Fitting a nanobody to a PadR family regulator

How does a protein grip a surface where oily side chains lie among charged ones? Covering a hydrophobic group is usually favorable, but covering a charge strips away water that must be replaced by a suitable partner. This is the problem posed by a mostly helical, glutamate-rich site on our target, a PadR family transcriptional regulator from Lactobacillus.

Target sequence: MAIQIQTRLLEGTVLAFINQEDLYGYALTQQVQAVFNISESTIYPVLRRLKKEKYLVTYDEPFQGRNRRYYKITKAGKVELQIINAEWNEFKTKVDQVYRKKVNY

Starting binder, a nanobody of 118 residues: ELQLVESGGGLVQAGGSLTVSCAASGFTISSPTMGWSRQAPGKERELVAYILTDDNTVYEDTVKGRFTISRDNAKNTLYLQMNSLKPEDTAMYYCARRDGPGSSKDYWGQGTQVTVSG

Numbering runs sequentially along each chain, without an antibody scheme. The nanobody meets the site with two binding loops, CDR2 and CDR3, and part of its framework. Every change is made in the nanobody, and each mutant is built on and compared with the current lead, the best design so far. All structures and binding outcomes here are computed predictions, with nothing measured in the lab.

Q: In the starting binder, Leu52 of CDR2 rests against target Ala86 and Glu87, and Pro101 of CDR3 against target Arg8. Is the Leu52Tyr, Pro101Ala mutant worth pursuing for binding?

A: No, it is predicted to bind far worse. No reliable arrangement of the complex emerges, so there are no contacts to explain the loss, and either change could be responsible.

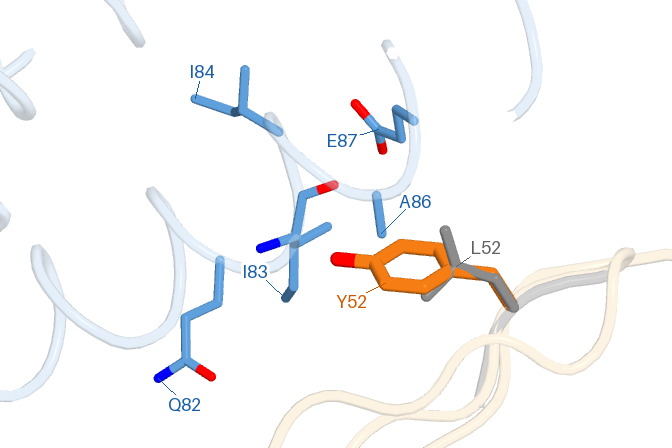
Leu52Tyr is laid onto the earlier design's pose, with the old side chain gray, the new one orange, and target Gln82, Ile83, Ile84, Ala86 and Glu87 blue. These views use one predicted model apiece and draw its polar contacts as dashes; the description keeps to bonds found in a majority of the models.

Q: Tyr59 in CDR2 has a backbone hydrogen bond with target Gln82. Does the Tyr59Leu mutant bind less or more avidly than the current lead?

A: About equally avidly, as modelled. Leu59 only grazes that glutamine, which suggests that the tyrosine is not essential. The lead stays as it is.

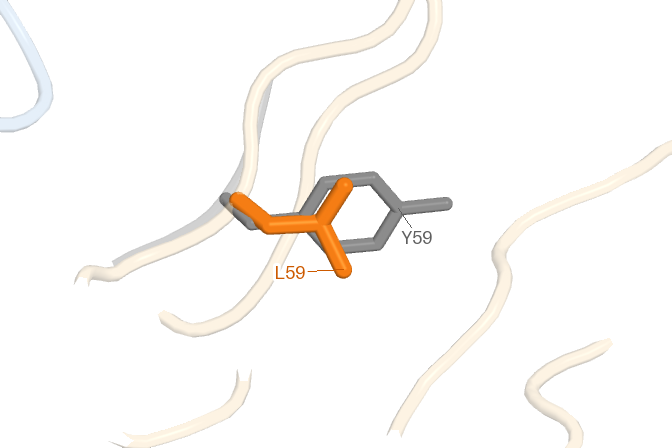
Tyr59Leu is shown with no target residue near enough to draw.

Q: Gly102 in CDR3 makes a backbone hydrogen bond to target Glu80. What is Gly102Tyr likely to do to binding?

A: Enhance it, according to the prediction. In place of that bond, Tyr102 hydrogen-bonds to target Glu11 and lies against target Glu11, Arg49, Glu53 and Tyr55. Binder Pro101 trades packing for a backbone hydrogen bond with target Arg8, while binder Leu47 and Tyr50 gain contact with target Ala76 and Val79, respectively. The ring probably fills space that glycine leaves empty, with a hydroxyl suited to the charged surroundings. This mutant becomes the current lead.

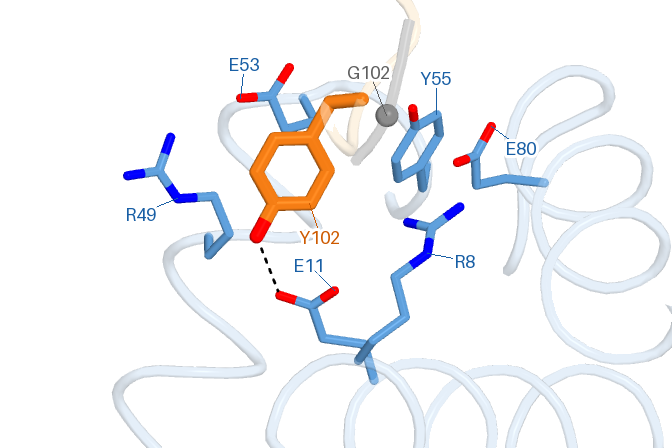
Gly102Tyr is shown among target Arg8, Glu11, Arg49, Glu53, Tyr55 and Glu80.

Q: Asp55 in CDR2 has no lasting contact with the target. Is Asp55Gly worth pursuing?

A: Not for binding, which is predicted to stay about the same. Gly55 also makes no consistent contact, so the interface seems to have little to gain or lose. The lead keeps its aspartate.

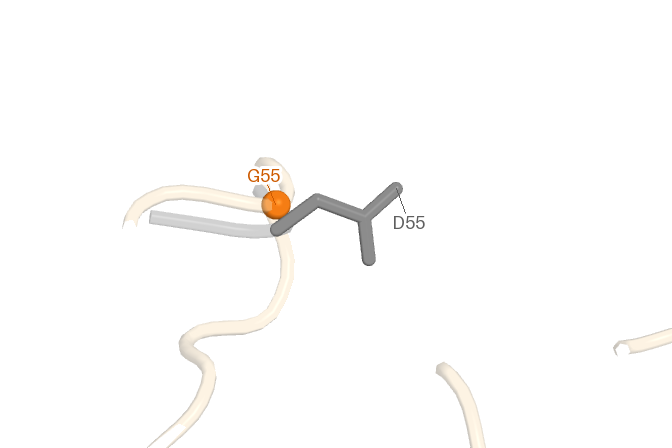
Asp55Gly appears with no target residue within drawing distance.

Q: Val58 in CDR2 sits against target Gln82 and Ile83. Does Val58Thr make the nanobody bind less or more avidly?

A: Far less avidly, by prediction. Thr58 touches the same two residues, though binder Tyr50 loses contact with target Val79. Threonine has nearly the shape of valine but swaps a methyl for a hydroxyl, so the likely cost is burying a polar group against the target's isoleucine.

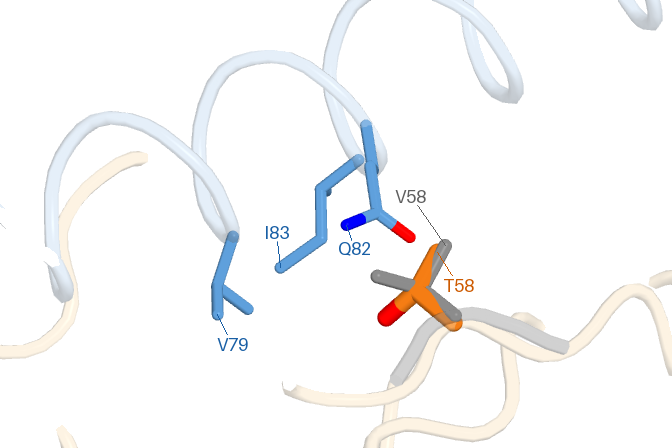
Val58Thr is shown beside target Val79, Gln82 and Ile83.

Q: In CDR3, Pro101 has its backbone bond with target Arg8, and Tyr102 contacts target Glu11, Arg49, Glu53 and Tyr55. What are Pro101Gly and Tyr102Gly together likely to do to binding?

A: They are expected to diminish it. Gly101 keeps the backbone bond, but Gly102 only brushes target Arg8, Tyr55 and Glu80. New salt bridges from framework Glu46 and Glu60 to target Lys75 do not make up the difference. Losing the ring probably matters, and two adjacent glycines may also loosen the loop.

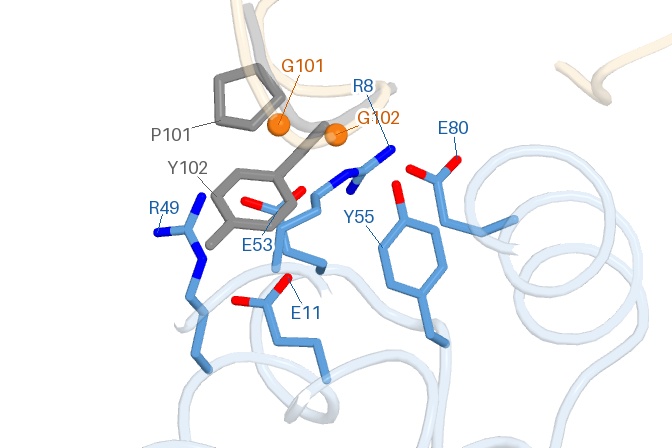
Pro101Gly and Tyr102Gly are shown with target Arg8, Glu11, Arg49, Glu53, Tyr55 and Glu80.

Q: Binder Asp54 in CDR2 presses against the like charge of target Glu90, while binder Val58 touches target Gln82 and Ile83. Is the Asp54Arg, Val58Thr mutant worth pursuing?

A: No, its computed binding is much weaker. Arg54 scarcely reaches the glutamate and forms no salt bridge, while Thr58 keeps the valine's neighbors. Val58Thr alone causes a large predicted loss, so we learn little about the arginine.

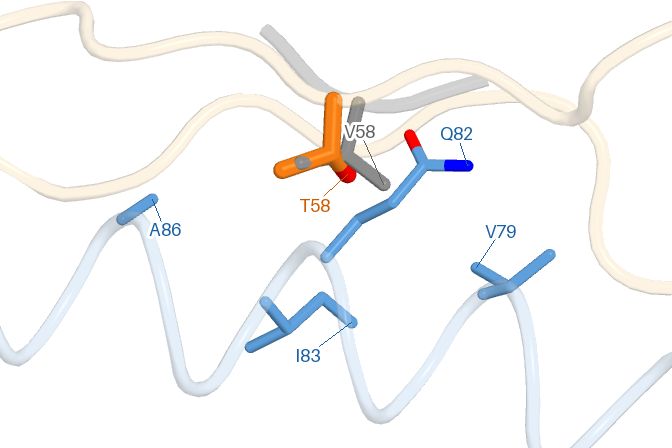
Val58Thr is shown with target Val79, Gln82, Ile83 and Ala86.

Q: Binder Leu52 rests on target Ala86 and Glu87, and binder Tyr102 bonds to target Glu11 while lying against target Arg49, Glu53 and Tyr55. Does the Leu52Met, Tyr102Arg mutant bind less or more avidly than the current lead?

A: Much less avidly, as modelled. Met52 keeps the leucine's contacts and adds target Ile83. Arg102 forms a salt bridge with target Glu11 but loses the ring's packing and approaches the positive target Arg49. Binder Ser104 also loses its hydrogen bond to target Glu53. Repulsion and lost packing may outweigh the bridge, though the methionine could contribute too.

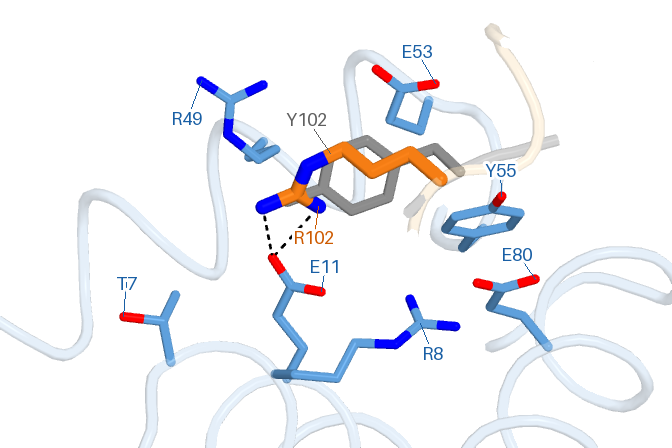
Tyr102Arg is shown among target residues including Arg8, Glu11, Arg49, Glu53 and Tyr55.

Q: Binder Val58 is seated against target Gln82 and Ile83. What is Val58Asn likely to do to binding?

A: Diminish it sharply, the prediction says. The complex is too uncertain for its contacts to be read, but a second polar replacement faring badly supports the idea that this position needs a hydrophobic side chain.

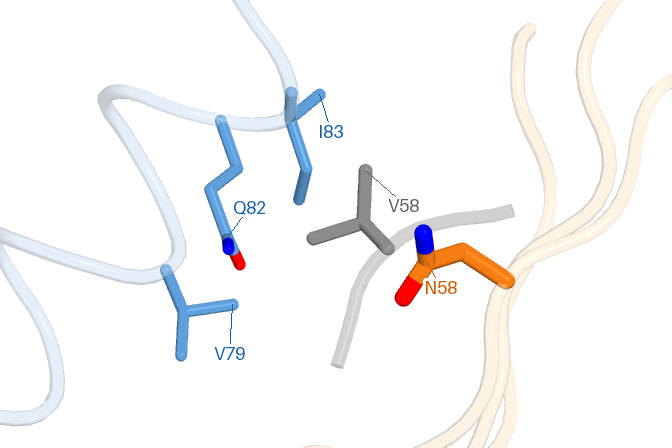
Val58Asn is shown beside target Val79, Gln82 and Ile83.

Q: Ser103 in CDR3 makes both backbone and side-chain hydrogen bonds with Tyr55, in a loop of the target. Is Ser103Asp worth pursuing?

A: No, it is predicted to bind worse. Asp103 keeps both bonds and adds packing against the tyrosine, but it brings a negative charge near target Glu53. That repulsion is the probable cost.

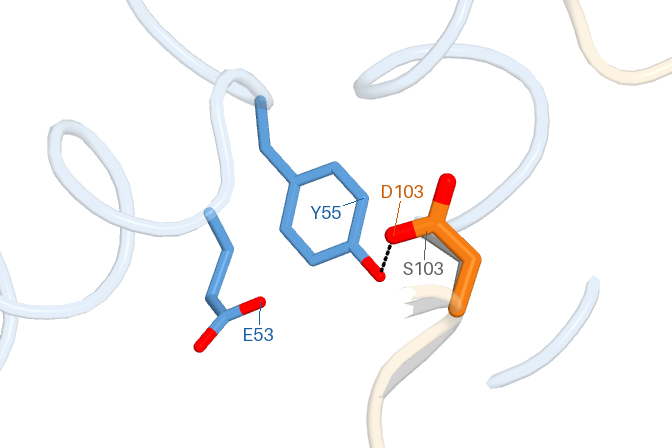
Ser103Asp is shown with target Glu53 and Tyr55.

Q: In the current lead, Thr53 of CDR2 just grazes target Glu90, and Tyr102 of CDR3 covers the patch around target Glu11. Does the Thr53His, Tyr102Val mutant bind less or more avidly?

A: Far less avidly, by computation, and with no trustworthy placement on the target. Valine lacks the reach and hydroxyl of tyrosine, which is a plausible cause, but we cannot separate its effect from that of the histidine.

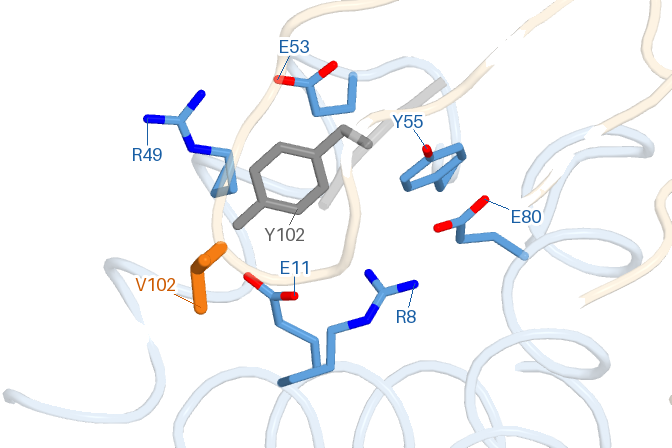
Tyr102Val is laid onto the earlier design's pose, among target Arg8, Glu11, Arg49, Glu53, Tyr55 and Glu80.

Q: Binder Asp54 lies against target Glu90, and binder Ser103 hydrogen-bonds with target Tyr55. What are Asp54Gly and Ser103Pro likely to do to binding?

A: They are predicted to diminish it. Gly54 gains a backbone hydrogen bond to target Glu90, which binder Leu52 and Asn56 now also engage. Pro103 touches target Tyr55 but no longer bonds to it. Proline has neither a hydroxyl nor a backbone NH, so the loss in CDR3 may outweigh any gain in CDR2.

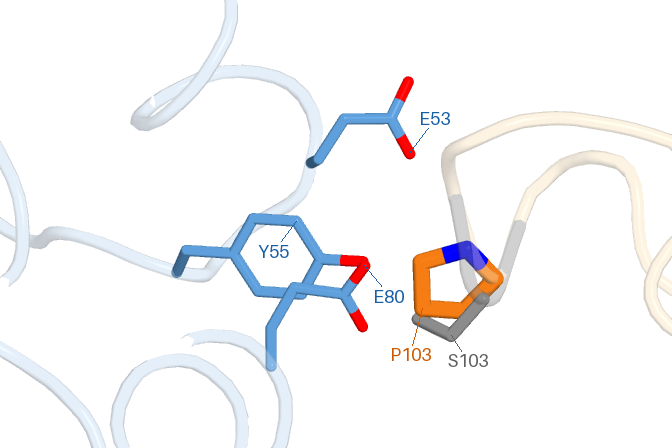
Ser103Pro is shown with target Glu53, Tyr55 and Glu80.

Q: Arg98 in CDR3 forms a salt bridge with target Glu80 while sitting near the like charge of target Arg8. Is Arg98Ser worth pursuing?

A: No, it is expected to bind far worse, and no dependable bound structure results. Serine is short and uncharged, so the salt bridge presumably matters more than relief from the neighboring positive charge.

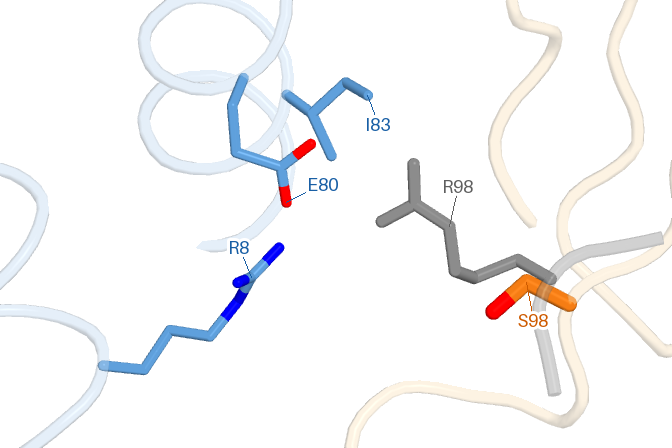
Arg98Ser is laid onto the earlier design's pose, beside target Arg8, Glu80 and Ile83.

Q: In CDR2, Asp54 abuts target Glu90, and Asn56 lightly touches target Ala86. Does the Asp54Gly, Asn56Thr mutant bind less or more avidly than the current lead?

A: More avidly, as modelled. Gly54 makes a backbone hydrogen bond to target Glu90. Thr56 settles against target Ala86 and Glu90, with backbone and side-chain bonds to the latter, and binder Leu52 reaches that glutamate too, although binder Tyr50 leaves target Val79. Replacing a repelling charge with hydrogen-bond donors probably helps, but the credit belongs to the pair. Both changes are carried into the new lead.

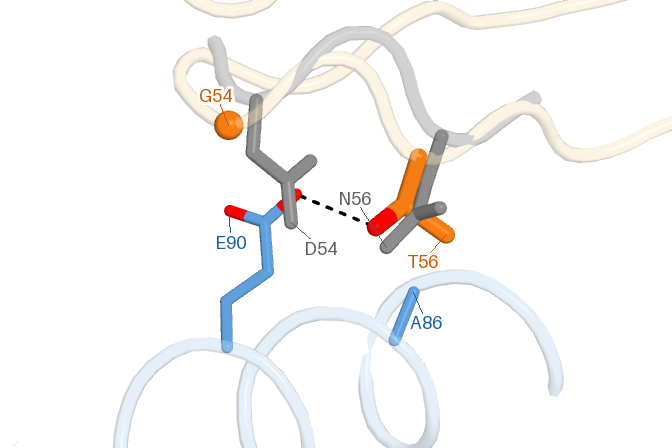
Asp54Gly and Asn56Thr are shown with target Ala86 and Glu90.

Q: Thr53 in CDR2 still makes only glancing contact with target Glu90. What is Thr53Leu likely to do to binding?

A: Diminish it, by prediction. Leu53 finds no lasting contact, binder Leu52 comes away from target Glu87 and Glu90, and binder Gly54 loses its backbone bond. The threonine may help hold the loop in a shape that lets its neighbors bind.

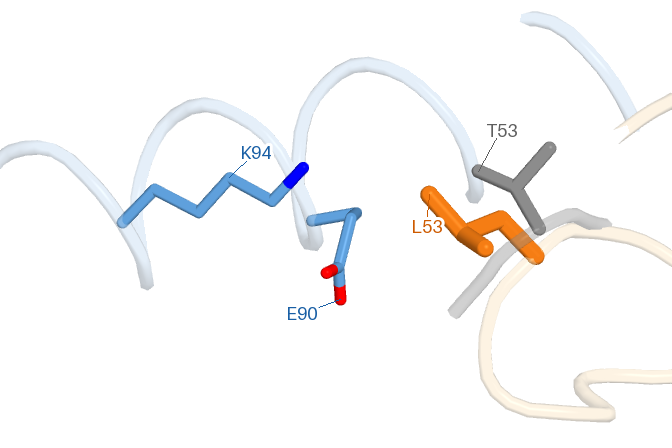
Thr53Leu is shown with target Glu90 and Lys94.

Q: Binder Val58 rests on target Gln82 and Ile83, and binder Arg98 pairs with target Glu80 near target Arg8. Is the Val58Gln, Arg98Leu mutant worth pursuing?

A: No, its predicted binding is far worse, and its position on the target is uncertain. Losing both a hydrophobic contact and a charge partner would fit the earlier single mutants, though each change's share is unknown.

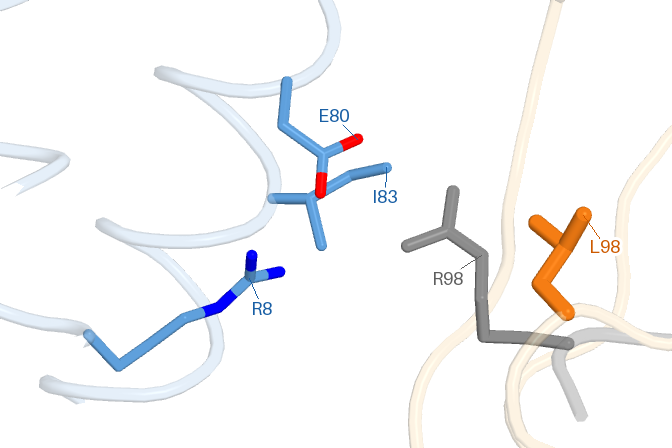
Arg98Leu is laid onto the earlier design's pose, beside target Arg8, Glu80 and Ile83.

Q: Asp55 in CDR2 now brushes target Glu90, while Lys105 in CDR3 has no consistent target contact. Does the Asp55Gly, Lys105Ser mutant bind less or more avidly?

A: More avidly, by computation. Gly55 adds a backbone hydrogen bond to target Glu90, and Ser105 remains without a partner on the target. Asp55Gly alone makes little difference in the earlier lead, so the altered CDR2 may now let it help, or Lys105Ser may act indirectly. The mutant becomes the lead with both changes.

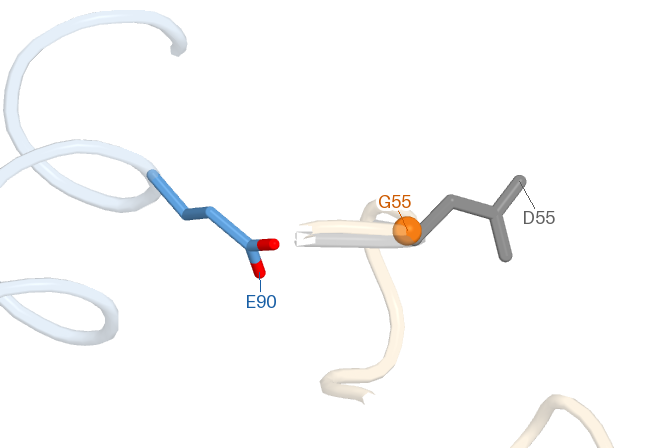
Asp55Gly is shown beside target Glu90.

Q: Binder Thr53 skims target Glu90, and binder Tyr102 bonds to target Glu11 while touching target Arg49, Glu53 and Tyr55. What are Thr53Asn and Tyr102Asn likely to do to binding?

A: They are expected to diminish it. Asn53 only grazes target Glu90 and Lys94. Asn102 hydrogen-bonds to target Arg8 and still touches target Glu53 and Tyr55, but loses target Glu11 and Arg49. The smaller side chain probably covers this patch less well, though the change in CDR2 may also cost something.

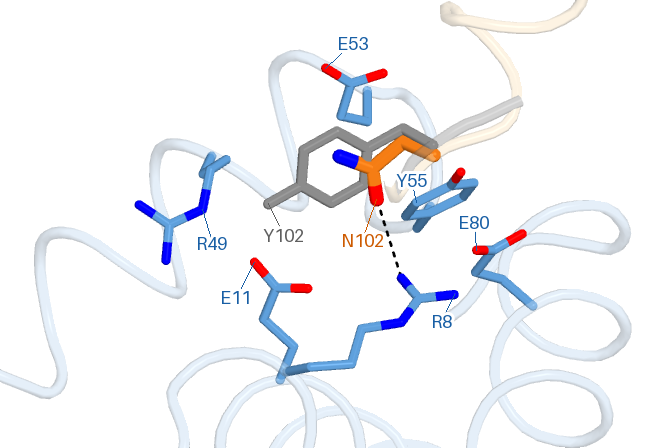
Tyr102Asn is shown among target Arg8, Glu11, Arg49, Glu53, Tyr55 and Glu80.

The highest-ranked design in the series carries Asp54Gly, Asp55Gly, Asn56Thr, Gly102Tyr and Lys105Ser. It is predicted to bind far better than the starting nanobody, and its interface is modelled with confidence.

Final sequence: ELQLVESGGGLVQAGGSLTVSCAASGFTISSPTMGWSRQAPGKERELVAYILTGGTTVYEDTVKGRFTISRDNAKNTLYLQMNSLKPEDTAMYYCARRDGPYSSSDYWGQGTQVTVSG

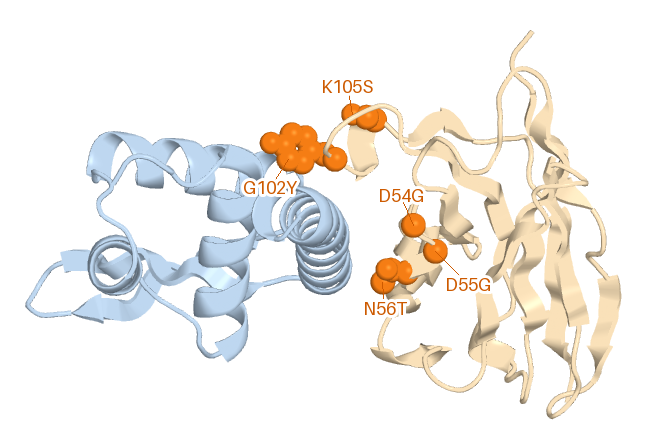
The whole final complex is shown with the target pale blue, the binder pale orange, and side chains that differ from the start as orange spheres.

What, then, does this target want from a binder? The predictions favor hydrophobic cover for the helix bearing target Ala76, Val79, Ile83 and Ala86, supplied by binder Leu47, Tyr50, Leu52 and Val58. The evidence is clearest at binder position 58, where even threonine is a poor substitute for valine.

In CDR3, they favor arginine at 98 to pair with target Glu80, tyrosine at 102 to span the charged patch and bond to target Glu11, and a small, neutral hydrogen-bonding residue, serine, at 103 facing target Tyr55. In CDR2, they favor keeping Thr53 and surrounding target Glu90 with hydrogen-bond donors from Gly54, Gly55 and Thr56, although those three changes show a benefit only in double mutants.

The predictions argue against polar side chains at binder position 58, removing the arginine at 98, giving up the ring at 102, and placing acidic residues beside target Glu53 or Glu90.